Engineer: The target is an EthD domain-containing protein from Bacillales, and the binder is a nanobody facing a helical stretch and the neighbouring loops and strands.

Target sequence: MAKFIVLYEEPNDKDGFEKHYMDVHIPLVNELPDIKRTSLDRVVNADNAKSAFYLHVEIEYEDLATLNASLSSPAGQKVKEDAVNLAPFLQAPPQILITD

Starting nanobody: QVQLQESGGGLVQAGGSLRLSCVASGRPFRQQFVVWFRQAPGKERKFVAAIGKRKTKGAESVKGRFTISRDNAKNTVHLQMNSLKPEDTAVYYCHSSHSDFFFWYWGKGTQVTVSS

Modelled complex:
Amino acid sequence: MAKFIVLYEEPNDKDGFEKHYMDVHIPLVNELPDIKRTSLDRVVNADNAKSAFYLHVEIEYEDLATLNASLSSPAGQKVKEDAVNLAPFLQAPPQILITD
Amino acid sequence: QVQLQESGGGLVQAGGSLRLSCVASGRPFRQQFVVWFRQAPGKERKFVAAIGKRKTKGAESVKGRFTISRDNAKNTVHLQMNSLKPEDTAVYYCHSSHSDFFFWYWGKGTQVTVSS
Repeated sequence: MAKFIVLYEEPNDKDGFEKHYMDVHIPLVNELPDIKRTSLDRVVNADNAKSAFYLHVEIEYEDLATLNASLSSPAGQKVKEDAVNLAPFLQAPPQILITD
Repeated sequence: QVQLQESGGGLVQAGGSLRLSCVASGRPFRQQFVVWFRQAPGKERKFVAAIGKRKTKGAESVKGRFTISRDNAKNTVHLQMNSLKPEDTAVYYCHSSHSDFFFWYWGKGTQVTVSS
């Protein structure tokens, strides 16, 4: 199992972020090929974290090769491009983890 | 390893202009998605402008005054700041992402000070 993990810090504009993320960004993510599972978890408490984390997103794939192929697809490019639309709501770009 | 360096900050009088640059160096790294944030003393970081493959966005507070652009030959992103106001005083940070990966790299910031 391979996972693409995205951590967003608290947005400057939570309402704008939530609307765009759910109405536009998530539909783009759902078009990524070969997703096994997706989860979205909003952070309610974080002890001793260096960042004020707000949203944890996890996209699960069968393996790392499948993950890389999915993110490099045309659908993956659309997801990357939407980062420009998300930036106005954020204080910082998301932090990314890839696990295997 | 990739290193980002902001430059072009300084002291300028209100109404003046500055041009900030964000340069990536180290191993080959094409800046495809770049976001500028700014942080005034004691304030949260705020979005200024972003450039992706085909589109740009700017904060409403800088609309018509700041222009973001990319020079792919030099792997450099510029923030042209015109009609500067004292409220534009801040440290300006660039954050840059490669087209093939979702990871972001951060610069150390450049100070912009606008006097009245």

Analyst: All structures and outcomes here are computed, with no experimental confirmation. Every edit is in the nanobody, whose numbering is sequential rather than by an antibody scheme.

Engineer: How do methionine in place of Phe33 and isoleucine in place of Phe103 change binding?

Analyst: They erode predicted binding. Phe33 in CDR1 rests against target Lys80 and Glu81, and Phe103 in CDR3 against target Ile96. Without both rings the nanobody cannot be placed reliably, and either edit could be responsible.

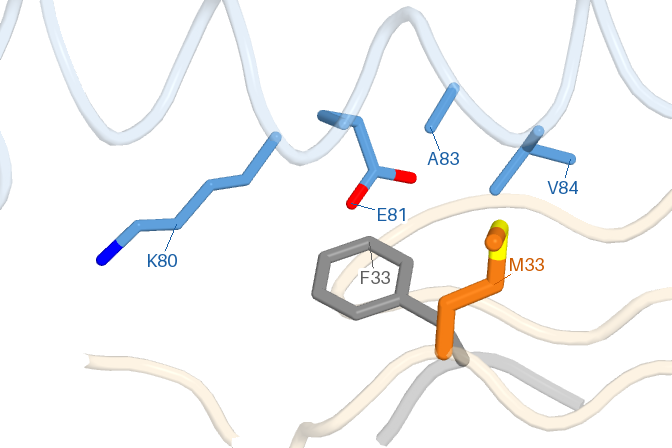
Methionine in place of Phe33 near target Lys80 and Glu81, with the old side chain gray, the new orange and target residues blue. These views use one predicted model apiece and draw its polar contacts as dashes; some don't hold up in repeat predictions, and the text doesn't count them.

Engineer: Does serine in place of Phe101 reduce the hold on the target?

Analyst: No, the modelled hold becomes firmer, making this design the running best. The CDR3 phenylalanine only grazes target Lys80, whereas serine gives a backbone hydrogen bond to it. A small residue may let the loop settle closer.

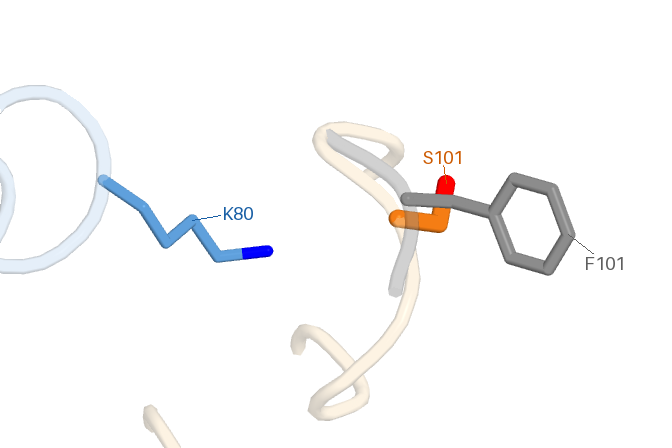
Serine in place of Phe101, beside target Lys80.

Engineer: Do serine in place of Phe102 and leucine in place of Phe103 favour binding or disfavour it?

Analyst: They strongly disfavour it in the prediction, leaving no dependable pose. In CDR3, Phe102 nestles among target Phe4, Leu71, Gly76, Val79 and Lys80, while Phe103 covers target Ile96 and Ile98. Smaller side chains probably leave this largely hydrophobic surface underfilled.

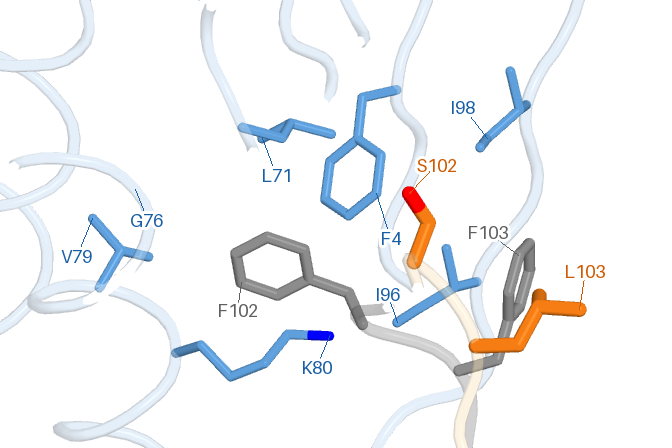
Serine in place of Phe102 and leucine in place of Phe103, near target Phe4, Leu71 and Ile96.

Engineer: Does valine in place of Lys57 compromise recognition?

Analyst: Yes, predicted recognition is compromised. This CDR2 lysine lies along target Val84, Asn85 and Pro88, while valine, perhaps too short, only skims Val84 and Pro88. Framework contacts with target Asn12, Leu90 and Gln91 also disappear.

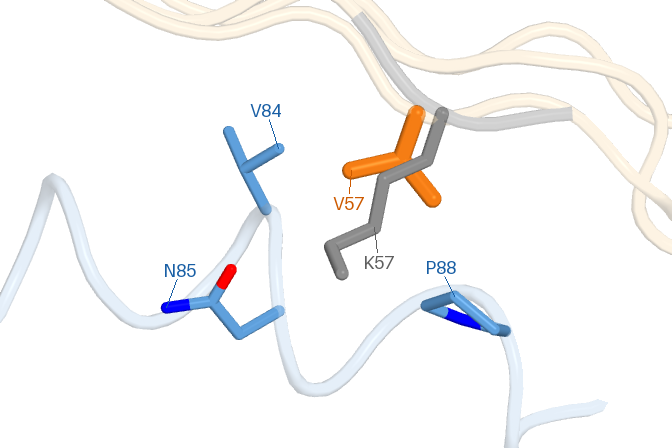
Valine in place of Lys57, near target Val84, Asn85 and Pro88.

Engineer: Should I worry about leucine in place of Trp104?

Analyst: Yes, binding is predicted to worsen greatly, and the pose becomes uncertain. This CDR3 tryptophan lies against target Pro93 and Pro94. Prolines pack well on a broad aromatic face, which leucine lacks, a likely reason for the loss.

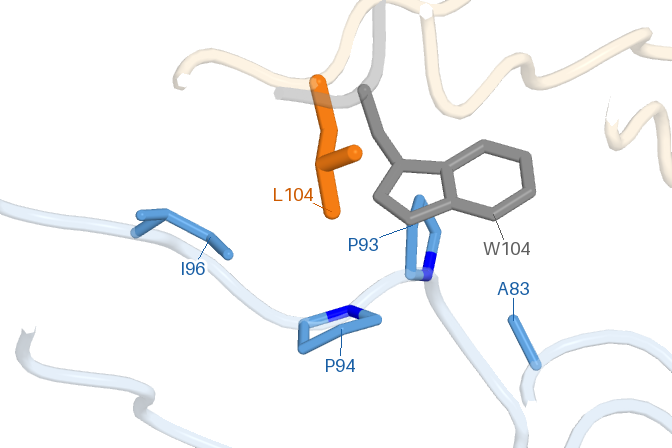
Leucine in place of Trp104, near target Pro93 and Pro94.

Engineer: How does binding shift, if at all, with tryptophan in place of Ser97 and tyrosine in place of Phe102?

Analyst: Computed binding shifts downward. CDR3 position 97 trades a hydrogen bond to target Lys80 for packing. Tyrosine keeps target Phe4 and Leu71 and reaches Ile98, but leaves Gly76, Val79 and Lys80. Its hydroxyl may fit the pocket poorly, though neither edit is isolated.

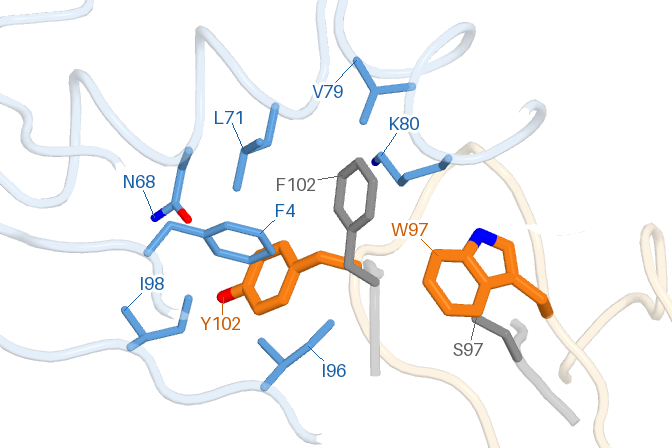
Tryptophan in place of Ser97 and tyrosine in place of Phe102, near target Phe4, Leu71 and Lys80.

Engineer: What do leucine in place of Gly52 and isoleucine in place of Lys57 do to binding?

Analyst: They sharply erode predicted binding. In CDR2, Gly52 just brushes target Val84, which Lys57 also contacts. Crowding is plausible, but there is no trustworthy pose to show it.

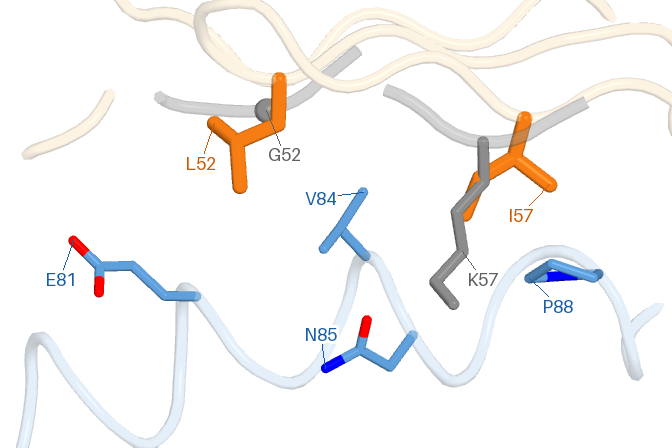
Leucine in place of Gly52 and isoleucine in place of Lys57, near target Glu81, Val84 and Asn85.

Engineer: Do proline in place of Ser97 and phenylalanine in place of Ser101 reduce the hold?

Analyst: Yes, the modelled hold is greatly reduced, with no reliable placement. Both serines form hydrogen bonds to target Lys80. Phenylalanine reverses the earlier gain, and proline may also distort the loop.

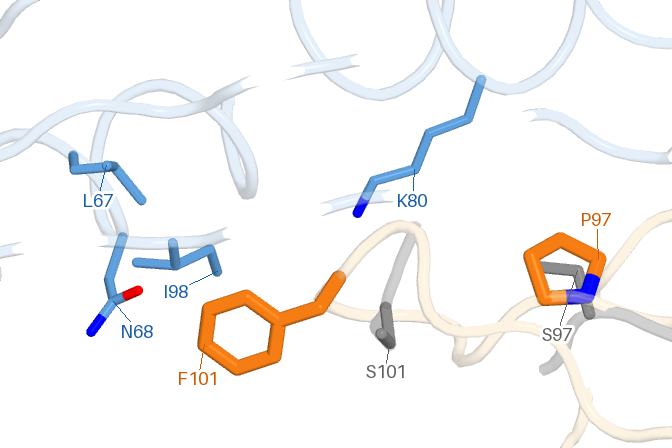
Proline in place of Ser97 and phenylalanine in place of Ser101, near target Lys80 and Ile98.

Engineer: Does arginine in place of Lys57 favour binding or disfavour it?

Analyst: It is predicted to disfavour it, despite keeping the charge. Arginine retains target Val84 and hydrogen-bonds to Asn85, but leaves Pro88. Binder Lys55 loses its own bond to that asparagine, so the two may compete.

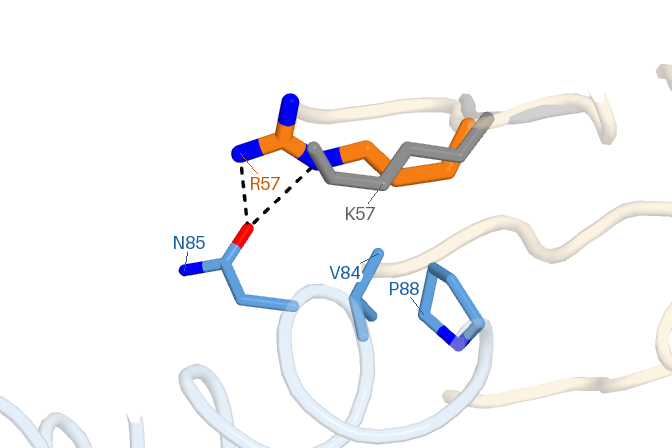
Arginine in place of Lys57, near target Val84, Asn85 and Pro88.

Engineer: Does glycine in place of Phe102 compromise recognition?

Analyst: Yes, computed recognition suffers severely, and no convincing pose remains. Glycine offers nothing to fill the pocket around target Phe4, Leu71 and Val79, suggesting that the ring anchors CDR3.

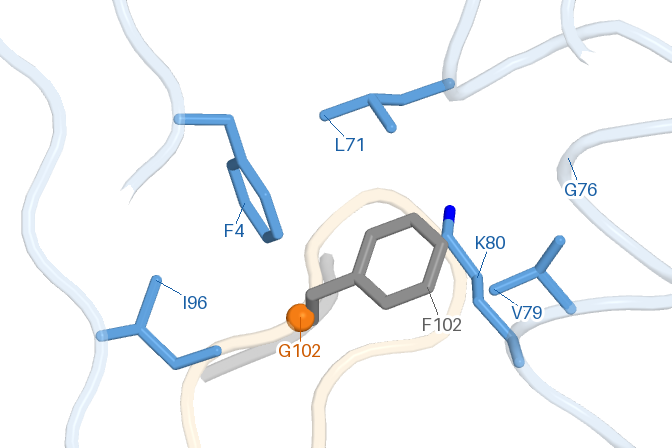
Glycine in place of Phe102, near target Phe4, Leu71 and Val79.

Engineer: Should I worry about glutamine in place of Ser97 and tryptophan in place of Phe102?

Analyst: No, they are expected to enhance binding, and this design becomes the running best. Tryptophan keeps the pocket contacts and adds a hydrogen bond to the backbone of target Leu71, which a phenylalanine ring cannot donate. Glutamine packs against target Lys80 where serine made a hydrogen bond. Binder Glu44 and Ser99 also gain hydrogen bonds, and the credit belongs to the edits jointly.

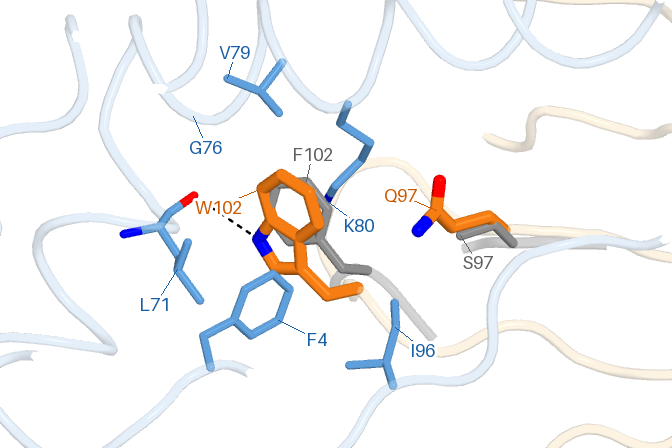
Glutamine in place of Ser97 and tryptophan in place of Phe102, near target Phe4, Leu71 and Lys80.

Engineer: How does binding shift, if at all, with isoleucine in place of Lys57?

Analyst: Predicted binding hardly shifts, so the running best keeps lysine. Isoleucine loses target Asn85 but still packs against Val84, suggesting that hydrocarbon contact matters more here than charge.

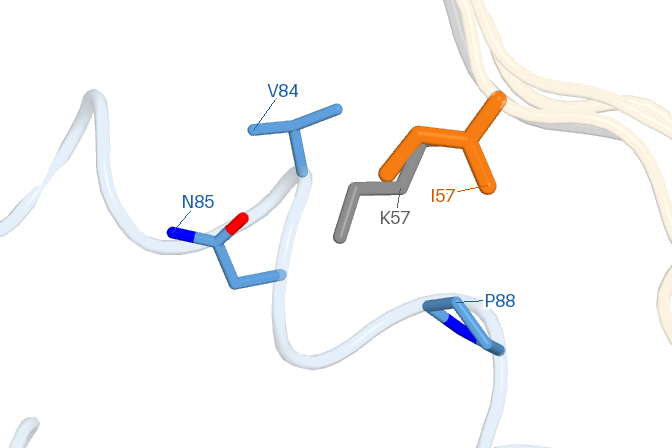
Isoleucine in place of Lys57, near target Val84 and Asn85.

Engineer: How does tyrosine in place of Phe103 change binding?

Analyst: It erodes modelled binding. Phenylalanine covers target Ile96 and Ile98, whereas tyrosine scarcely reaches Ile96, and binder Glu44 loses its bond to target Asn12. A hydroxyl probably suits this greasy patch poorly.

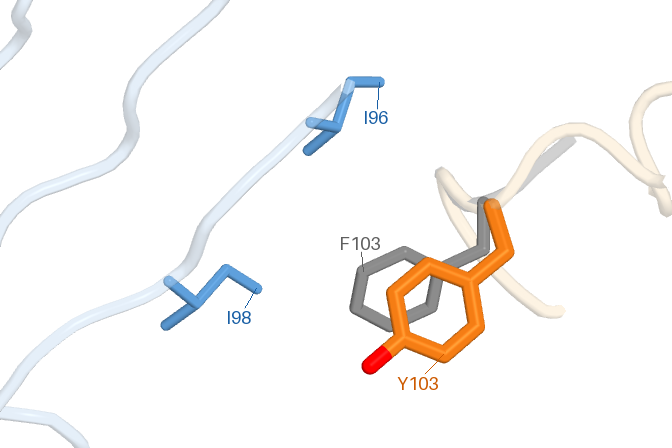
Tyrosine in place of Phe103, near target Ile96 and Ile98.

Engineer: Does isoleucine in place of Phe33 reduce the hold?

Analyst: No, the predicted hold becomes firmer, giving a new running best. Phenylalanine by now sits on target Ala83 and Val84, while isoleucine meets Lys80 and Glu81. Binder Gln32 gains packing against target Lys80 and hydrogen bonds to Gln77 and Glu81, perhaps because a smaller neighbour lets it approach.

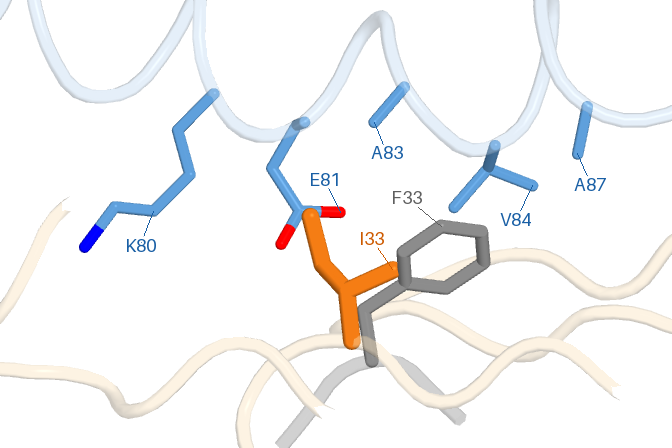
Isoleucine in place of Phe33, near target Lys80, Glu81, Ala83 and Val84.

Engineer: Does leucine in place of Gly52 favour binding or disfavour it?

Analyst: It disfavours it in the prediction. Leucine presses on target Glu81 and Val84, which glycine only brushes, and binder Lys53 gains a salt bridge to that glutamate. But binder Gln32 loses its new contacts, which apparently outweighs those gains.

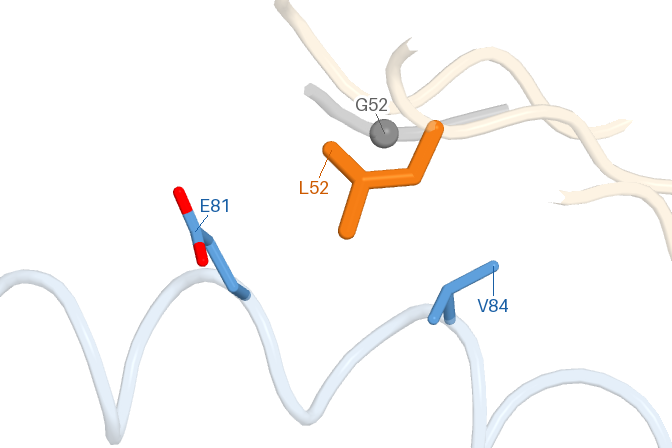
Leucine in place of Gly52, near target Glu81 and Val84.

Engineer: Does glutamate in place of Lys53 compromise recognition?

Analyst: No, computed recognition is essentially unaffected, and the running best stands. This CDR2 position loses its hydrogen bond to target Gln77 and brings like charge near Glu81, but keeps its packing and backbone bond there. A new bond from binder Gln32 to target Lys80 may compensate.

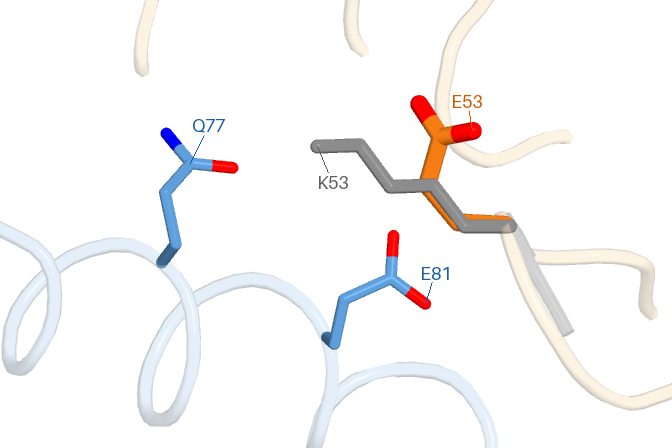
Glutamate in place of Lys53, near target Gln77 and Glu81.

Engineer: Should I worry about leucine in place of Gln97?

Analyst: No, it seems to leave predicted binding alone, and glutamine stays. Both side chains lean on target Lys80, so the amide appears dispensable.

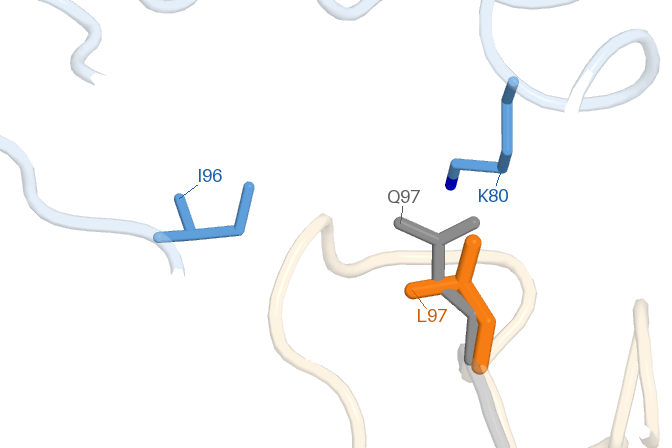
Leucine in place of Gln97, near target Lys80 and Ile96.

Engineer: How does binding shift, if at all, with isoleucine in place of Gly52 and phenylalanine in place of Ser101?

Analyst: Modelled binding shifts steeply downward. Isoleucine adds packing against target Glu81 and Val84, but binder Gln32 loses its hydrogen bonds, and position 101 loses its backbone bond to target Lys80. Both echo earlier designs, so each edit probably contributes.

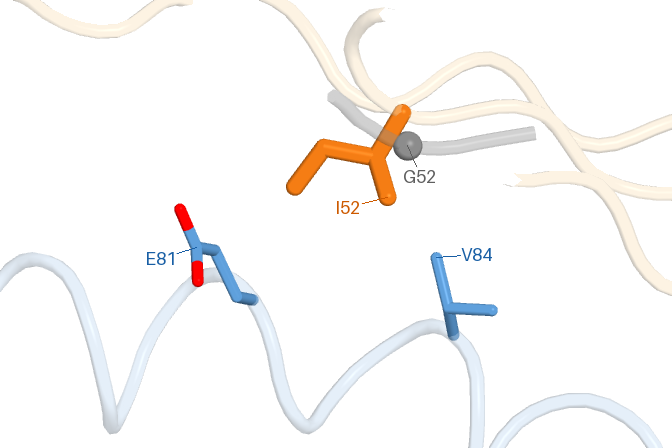
Isoleucine in place of Gly52, near target Glu81 and Val84.

Engineer: Which design is best overall?

Analyst: The one carrying Ile33, Gln97, Ser101 and Trp102. It is predicted to bind far better than the start, with a confidently modelled interface.

Its sequence: QVQLQESGGGLVQAGGSLRLSCVASGRPFRQQIVVWFRQAPGKERKFVAAIGKRKTKGAESVKGRFTISRDNAKNTVHLQMNSLKPEDTAVYYCHSQHSDSWFWYWGKGTQVTVSS

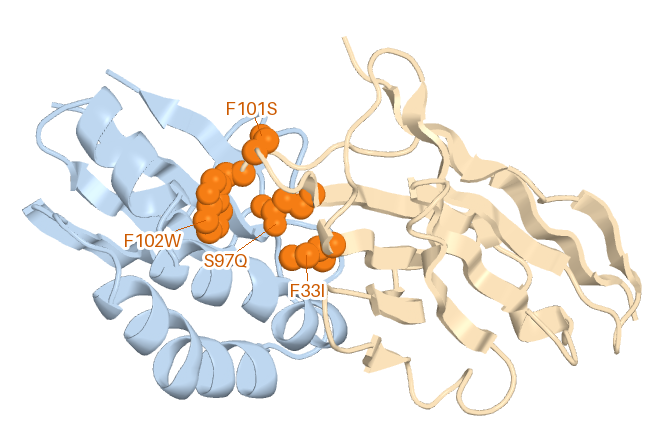
The whole final complex, with the target pale blue, the binder pale orange and side chains that differ from the start as orange spheres.

Engineer: What does this target want from a binder?

Analyst: The predictions favour an aromatic CDR3: tryptophan at 102 in the pocket around target Leu71, phenylalanine at 103 over target Ile96 and Ile98, and tryptophan at 104 against target Pro93 and Pro94. Around target Lys80, they favour serine at 101 for backbone hydrogen bonding, glutamine or leucine at 97 for packing, and isoleucine at 33 beside a hydrogen-bonding Gln32. Lysine or isoleucine at 57 covers target Val84, while the unedited framework Phe37 and Phe47 lie along the target from Ala87 to Pro93.

They argue against shrinking the CDR3 aromatics, tyrosine at 103, phenylalanine at 101, valine or arginine at 57, and bulk at 52, where added packing comes with lost hydrogen bonds nearby.